# A minibinder against a bacterial Pleckstrin homology domain-containing protein

The starting design is a 76-residue minibinder whose three helices meet a bacterial Pleckstrin homology domain-containing protein. Every binding outcome here is judged from a predicted structure, so both are computed rather than measured.

Target sequence: MASLSVHPDRLEIHLTRTERTFAVRRDSIVVKRENIRSVIIAEDPWIWLRGIRSPGTFIPLVLAAGTWKFHGGKDFVSIKRQRQAVVIDLVDEEFSRLILTSQHAPDLIASLKLPAV

Starting design: DEDDENQTEEEYLNDFYNFVDDFFKDFTSKKVIDFIYLEFLSNFLQLRRYFGKEVEEDVDKAISQLYKIYLKYRNQ

Co-folded model of the target and the binder:
């Protein structure tokens, strides 16, 4: 699963080399905390998918990892099985939305209320 | 993470193996095992085709590890 680090000024989404292989992405994702519009818990993250995988891995209900492109934007997706995920809506970032399987979504939401830089 | 930046080839292959193995371990049906294998393989072959040299080395290693996992579950 992707590792999330909350800093005073930013949220970092760390991808392991294995995750980078499935997602076809060389770099971790960094977003400014000020650009986070909302964070919610999704019990069924698969219904949040929009657009077409380009690039990445897509095995329905098993694994979705990578970029989902649609008219007007793209989302970064890291979904493993039917596990709970966090859905993070962004403005003025590379991605419009992050959909990430996470064991600690409530802790993430609480941490994002901390002061920004 | 510093561990990811300094990961050896052996550590990567083991991490990849464990990540993928988790998707197979609860199944006993040979048809289901074949389906999951072919879905992973199809995704890797598409990545190799469309992105070529950029992903080729890592995808070829992934296919090798995937095949090891497939054989483990197919022969059990």
């Amino acid at each position: 699963m992707a590792s999330l680090s909350v800093h005073p000024d930013r949220l970092e989404i760390h991808l392991t080399r294995t995750e980078r292989t499935f997602a076809v992405r060389r770099d971790s994702i960094v977003v400014k905390r000020e650009n986070i519009r909302s964070v919610i818990i999704a019990e069924d993250p698969w219904i949040w998918l929009r657009g077409i995988r380009s690039p990445g891995t897509f095995i329905p209900l098993v694994l979705a990892a990578g970029t989902w492109k649609f008219h007007g934007g793209k989302d970064f997706v890291s979904i493993k099985r039917q596990r709970q995920a966090v859905v993070i809506d962004l403005v003025d970032e590379e991605f419009s939305r992050l959909i990430l399987t996470s064991q600690h979504a409530p802790d993430l939401i609480a941490s994002l209320k901390l002061p920004a830089v | 993470d510093e561990d990811d930046e300094n990961q050896t080839e052996e550590e990567y292959l083991n991490d990849f193996y464990n990540f993928v193995d988790d998707f197979f371990k609860d199944f006993t049906s040979k048809k289901v095992i074949d389906f999951i294998y072919l879905e992973f393989l199809s995704n890797f072959l598409q990545l190799r085709r469309y992105f070529g040299k950029e992903v080729e080395e890592d995808v070829d290693k992934a296919i090798s590890q995937l095949y090891k996992i497939y054989l483990k579950y197919r022969n059990q």

Binder helix 1 runs past a target helix carrying R17, T18, T21 and F22, and reaches target V62, L63, K80 and R81. Helix 2 also meets target F22, along with the strand residues R53, T57, F58 and I59 and the loop residue V24. Helix 3 adds a salt bridge to target R17.

All replacements are in the binder. Each candidate is made from, and compared with, the best design so far, called the parent sequence.

## Around target F22 and R53

Candidate 1 combines F16->R in helix 1 with Q46->D in helix 2. Binder F16 rests against target F22, and Q46 hydrogen-bonds to target R53. Predicted affinity decreases sharply, and no reliable bound arrangement emerges. A charge beside the target's aromatic ring may be costly, but the two effects cannot be separated.

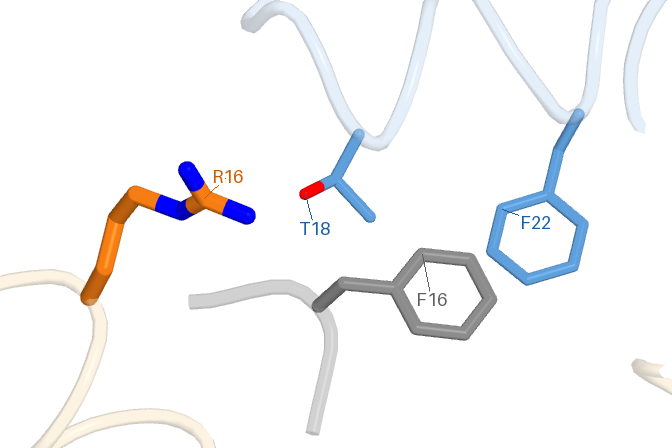
F16->R overlaid on the parent pose, with the old side chain gray, the new one orange, and target T18 and F22 blue. Only one of the repeated predictions is pictured each time, with dashes for its possible hydrogen bonds; the text goes by what most predictions agree on, which may be fewer bonds.

Candidate 2 changes the same ring contact and hydrogen bond through F16->V and Q46->R. Predicted affinity increases, and this becomes the parent sequence. V16 touches target T18, R46 lies against target R53 despite their like charges, and binder D4 gains contact with target R20. Valine may suit the site as a compact nonpolar residue, though the gain belongs to the pair.

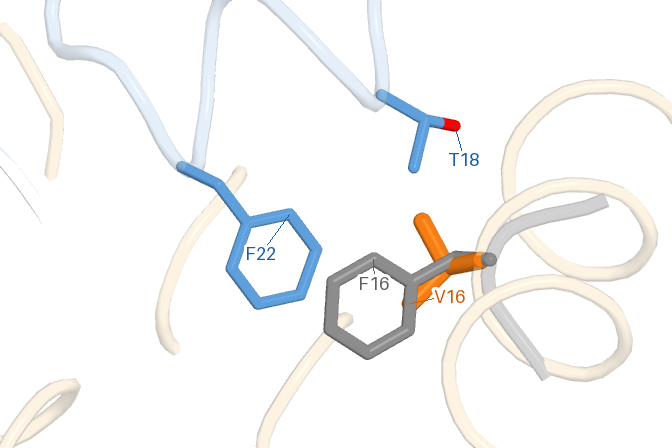
F16->V beside target T18 and F22.

## The hydrophobic patch at target F22, I59 and L63

Candidate 3 carries F40->L in helix 2 and D58->W in helix 3. F40 nestles among target F22, I59 and L63, while D58 forms a salt bridge with target R17. Predicted affinity decreases. L40 retains only target I59, and W58 finds no lasting partner. Binder I36 gains target V62, but N43 loses its hydrogen bonds and R46 leaves target R53. Both reduced packing and the missing salt bridge could contribute.

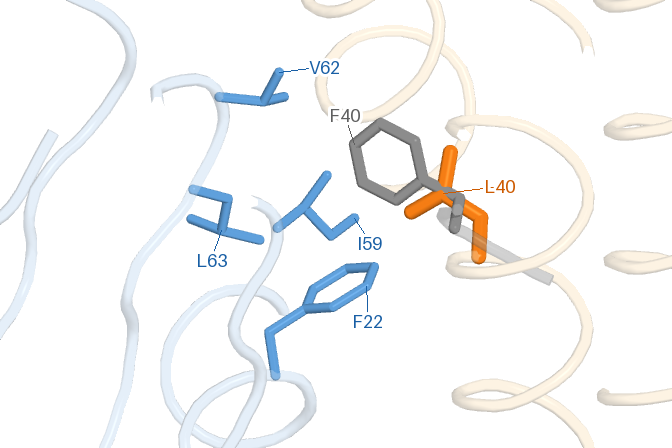
F40->L in the paired replacement, with target F22, I59, V62 and L63.

Candidate 4 makes F40->L alone, replacing the ring that spans that patch. Again there is a decrease in predicted affinity. L40 reaches only target I59, while target R81 trades its salt bridge with binder D26 for a backbone hydrogen bond with binder K25. Leucine is hydrophobic but probably lacks the breadth to bridge the target's helix and strands.

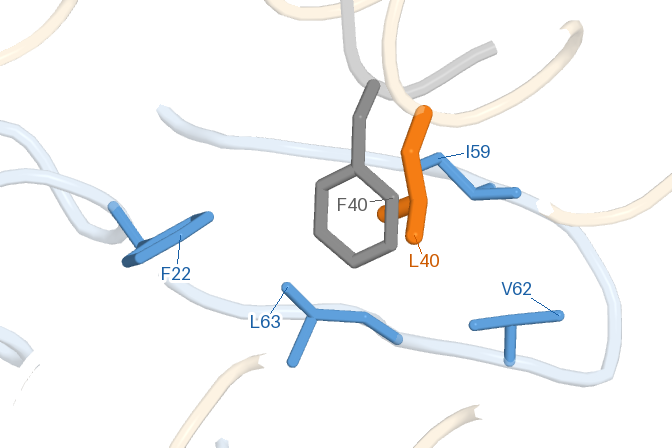
F40->L alone, with target F22, I59, V62 and L63.

## The flanks near target R17 and R81

Candidate 5 pairs E9->W with F23->E, both in helix 1. E9 forms a salt bridge with target R17, and F23 sits against target V62, L63, K80 and R81. A large decrease in predicted affinity follows, without a dependable pose. Carboxylate probably fits poorly against valine and leucine, although losing the salt bridge may also matter.

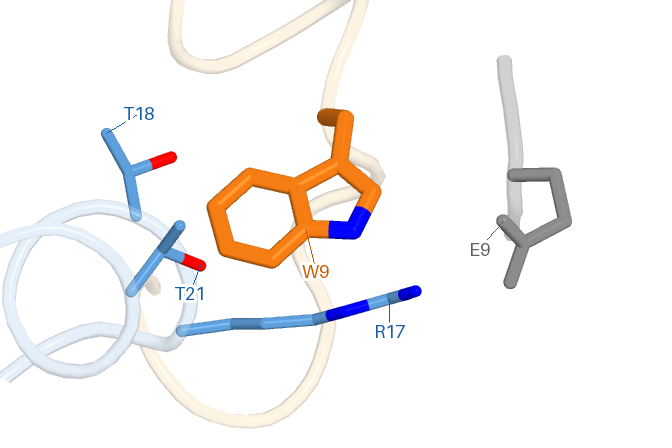
E9->W overlaid on the parent pose, near target R17, T18 and T21.

Candidate 6 introduces D26->N in the loop after helix 1 and Y50->E in helix 2. D26 pairs with the charge of target R81, whereas Y50 has no consistent target contact. Predicted affinity increases, and both replacements are carried forward. Neither new residue steadily touches the target, so the contacts leave this gain unexplained.

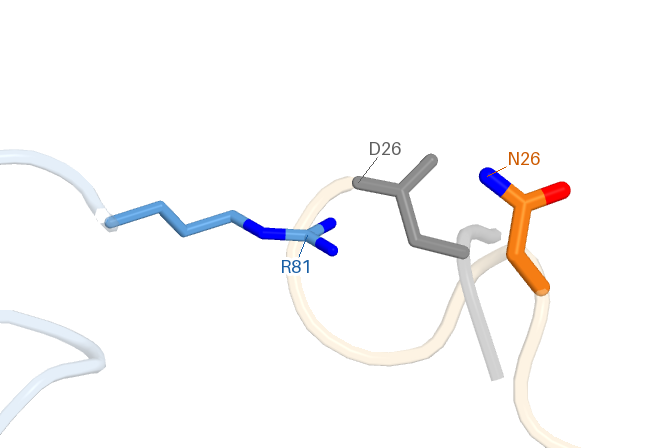
D26->N near target R81.

## Along target T21 and V24

Candidate 7 combines Y12->A in helix 1 with L47->N in helix 2. Y12 lies against target R17 and T18 and hydrogen-bonds to target T21, while L47 touches target V24 and G56. Predicted affinity falls steeply. A12 has no stable contact, N47 keeps only target V24, and binder D4 loses target R17. Both replacements remove nonpolar surface, a plausible cause that cannot be assigned to either alone.

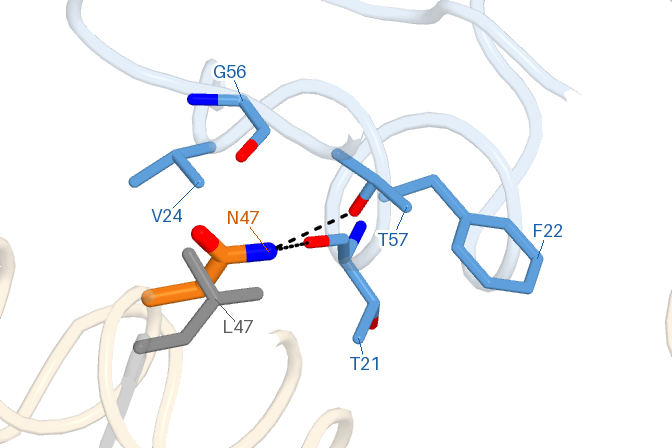
L47->N among target T21, F22, V24, G56 and T57.

Candidate 8, D58->E, lengthens the helix 3 acid that pairs with target R17. Predicted affinity is essentially unchanged, and the parent sequence stays. E58 preserves the salt bridge and leans on target R17 and T21. Binder V16 and F27 gain contacts, but Y12 loses its hydrogen bond to target T21 and D4 leaves target R17. These changes may offset one another.

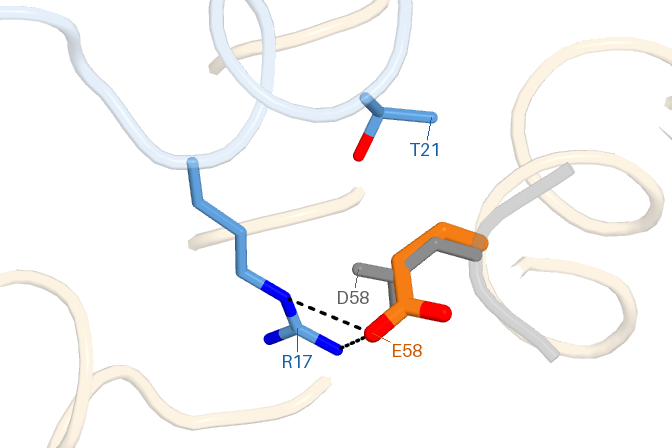
D58->E beside target R17 and T21.

Candidate 9 makes A62->M in helix 3, where alanine has no regular contact with the target. Predicted affinity increases, so M62 joins the parent sequence. Methionine reaches target T21, suggesting that its long, flexible side chain fills unused space. Elsewhere, binder V16 gains target F22 and binder F35 gains target I59, while Y12 and F51 lose some packing. Binder K61 also no longer sits near target R17, which may ease repulsion.

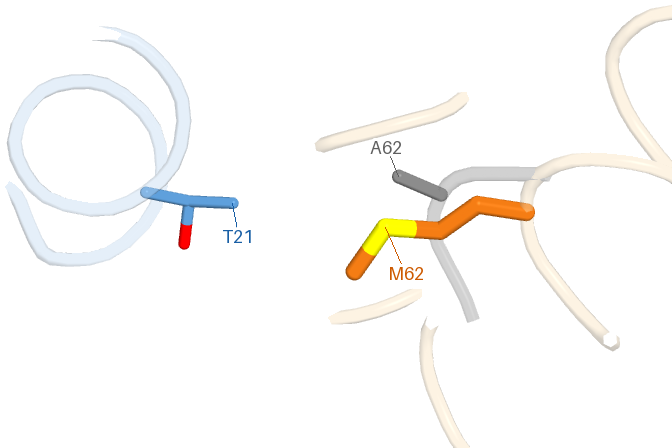
A62->M beside target T21.

## The target strands and neighboring helix

Candidate 10 is F23->R, at the helix 1 ring that now touches target V62, L63 and R81. Predicted affinity decreases greatly, and the binder cannot be placed with confidence. Arginine likely mismatches this site twice, putting charge against hydrophobic residues and beside another arginine.

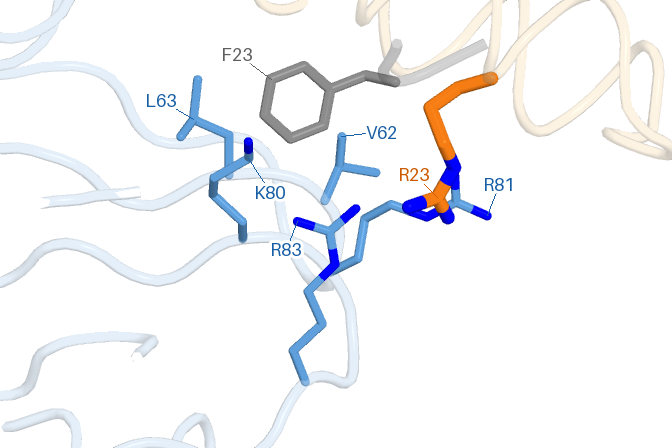
F23->R overlaid on the parent pose, with target V62, L63, K80, R81 and R83.

In candidate 11, E39->M replaces a helix 2 glutamate resting on target I59. The result is lower predicted affinity. M39 keeps that contact, while binder L47 loses target V24. Glutamate's charge may be useful near the basic residues of this target, though its direct contact does not explain the difference.

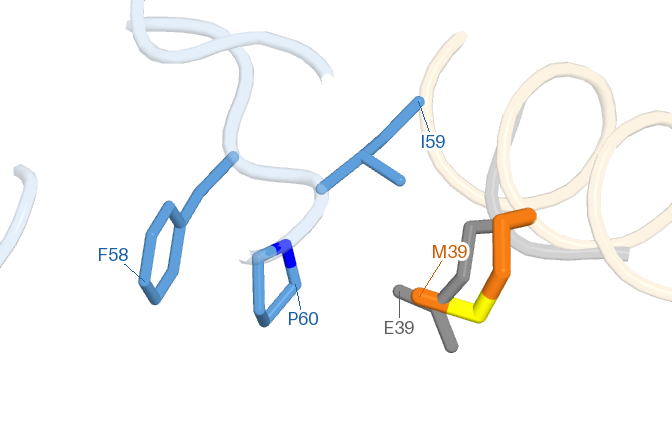
E39->M beside target F58, I59 and P60.

Candidate 12 makes N43->T in helix 2, where asparagine now only grazes target G56 and T57. Predicted affinity rises, and T43 is kept. It presses against target F22 and hydrogen-bonds to target T57. With both a methyl and a hydroxyl group, threonine seems suited to this boundary between nonpolar and polar surface.

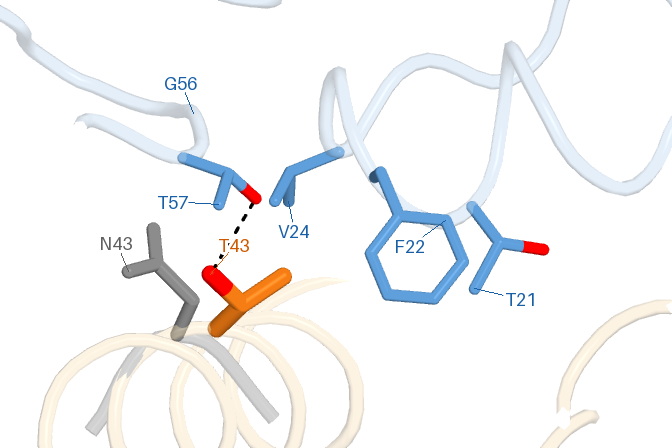
N43->T with the old binder overlaid on the new pose, among target T21, F22, V24, G56 and T57.

Candidate 13, L47->F, enlarges the helix 2 side chain touching target T21 and V24. Predicted affinity holds about level, so leucine remains. F47 has the same partners, and binder F44 gains target T21. The site appears to accommodate a ring without rewarding it.

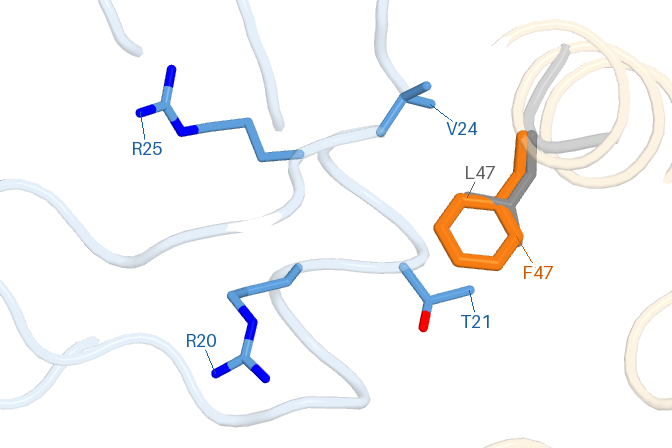
L47->F near target R20, T21, V24 and R25.

Candidate 14 makes F40->H, where phenylalanine now contacts target F22, T57, I59 and L63. Predicted affinity drops sharply, leaving no trustworthy pose. Histidine is smaller and more polar, which suggests that an aromatic ring alone does not satisfy this patch.

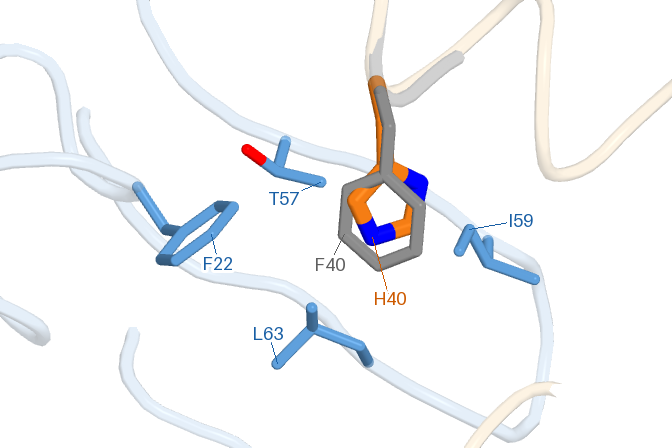
F40->H overlaid on the parent pose, with target F22, T57, I59 and L63.

Candidate 15 combines F19->Y with F40->R. F19 in helix 1 touches target T18, F22, L63 and K80, and F40 covers the adjoining patch just described. The decrease in predicted affinity is large, and the bound arrangement is uncertain. Burying arginine is a likely cost, consistent with the other replacements of F40, while the effect of tyrosine remains unresolved.

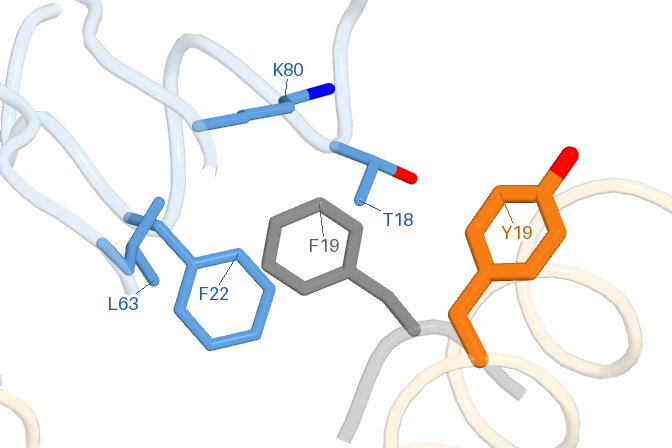
F19->Y overlaid on the parent pose, with target T18, F22, L63 and K80.

Candidate 16, F27->Y, adds a hydroxyl to a loop residue lying against target V62. Predicted affinity decreases. Y27 only brushes that valine, and binder E39 loses contact with target F58. The hydroxyl may favor a more solvated position that draws the ring away.

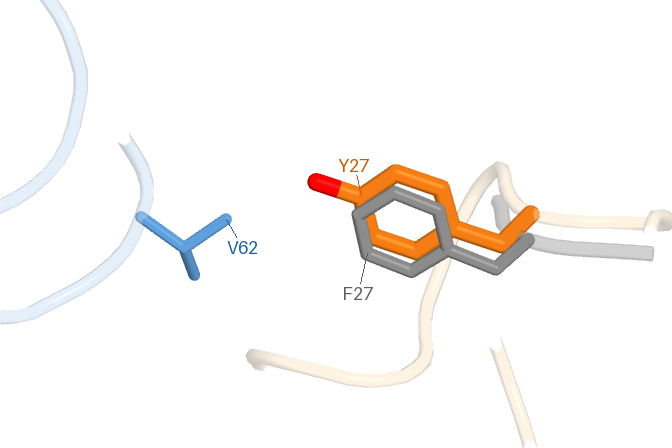
F27->Y beside target V62.

## The whole interface

Candidate 12 is the best design overall, with predicted affinity far above the start and a confidently modelled interface. It carries F16->V, D26->N, N43->T, Q46->R, Y50->E and A62->M.

Final design: DEDDENQTEEEYLNDVYNFVDDFFKNFTSKKVIDFIYLEFLSTFLRLRREFGKEVEEDVDKMISQLYKIYLKYRNQ

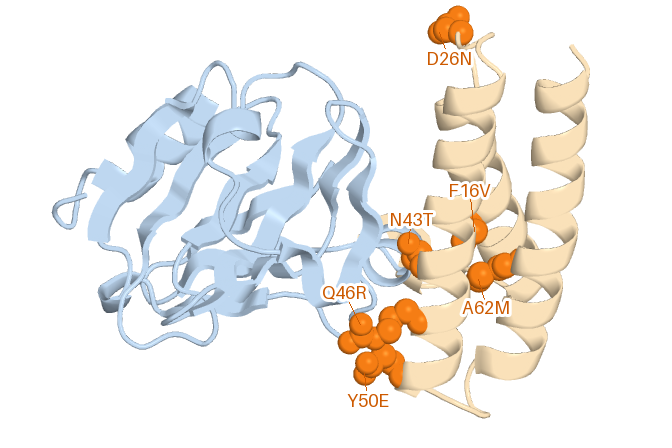
The final complex, with the target pale blue, the binder pale orange and side chains that differ from the start as orange spheres.

The predictions favor a hydrophobic center over target F22, I59, V62 and L63, with phenylalanine at binder positions 23, 27 and 40. Binder Y12, V16 and F19 extend the packing along the target helix, though none is varied alone. Around this center, the models prefer threonine at 43 for both packing and hydrogen bonding, methionine at 62 to reach target T21, and glutamate at 39, which pairs with target R53 in the final complex.

Either acid serves at binder position 58, and leucine or phenylalanine at 47. Binder N26, R46 and E50 are supported only as parts of paired replacements. The predictions argue most strongly against charge at 23 and polar side chains at 40, and also against shrinking F40 to leucine or adding a hydroxyl to F27.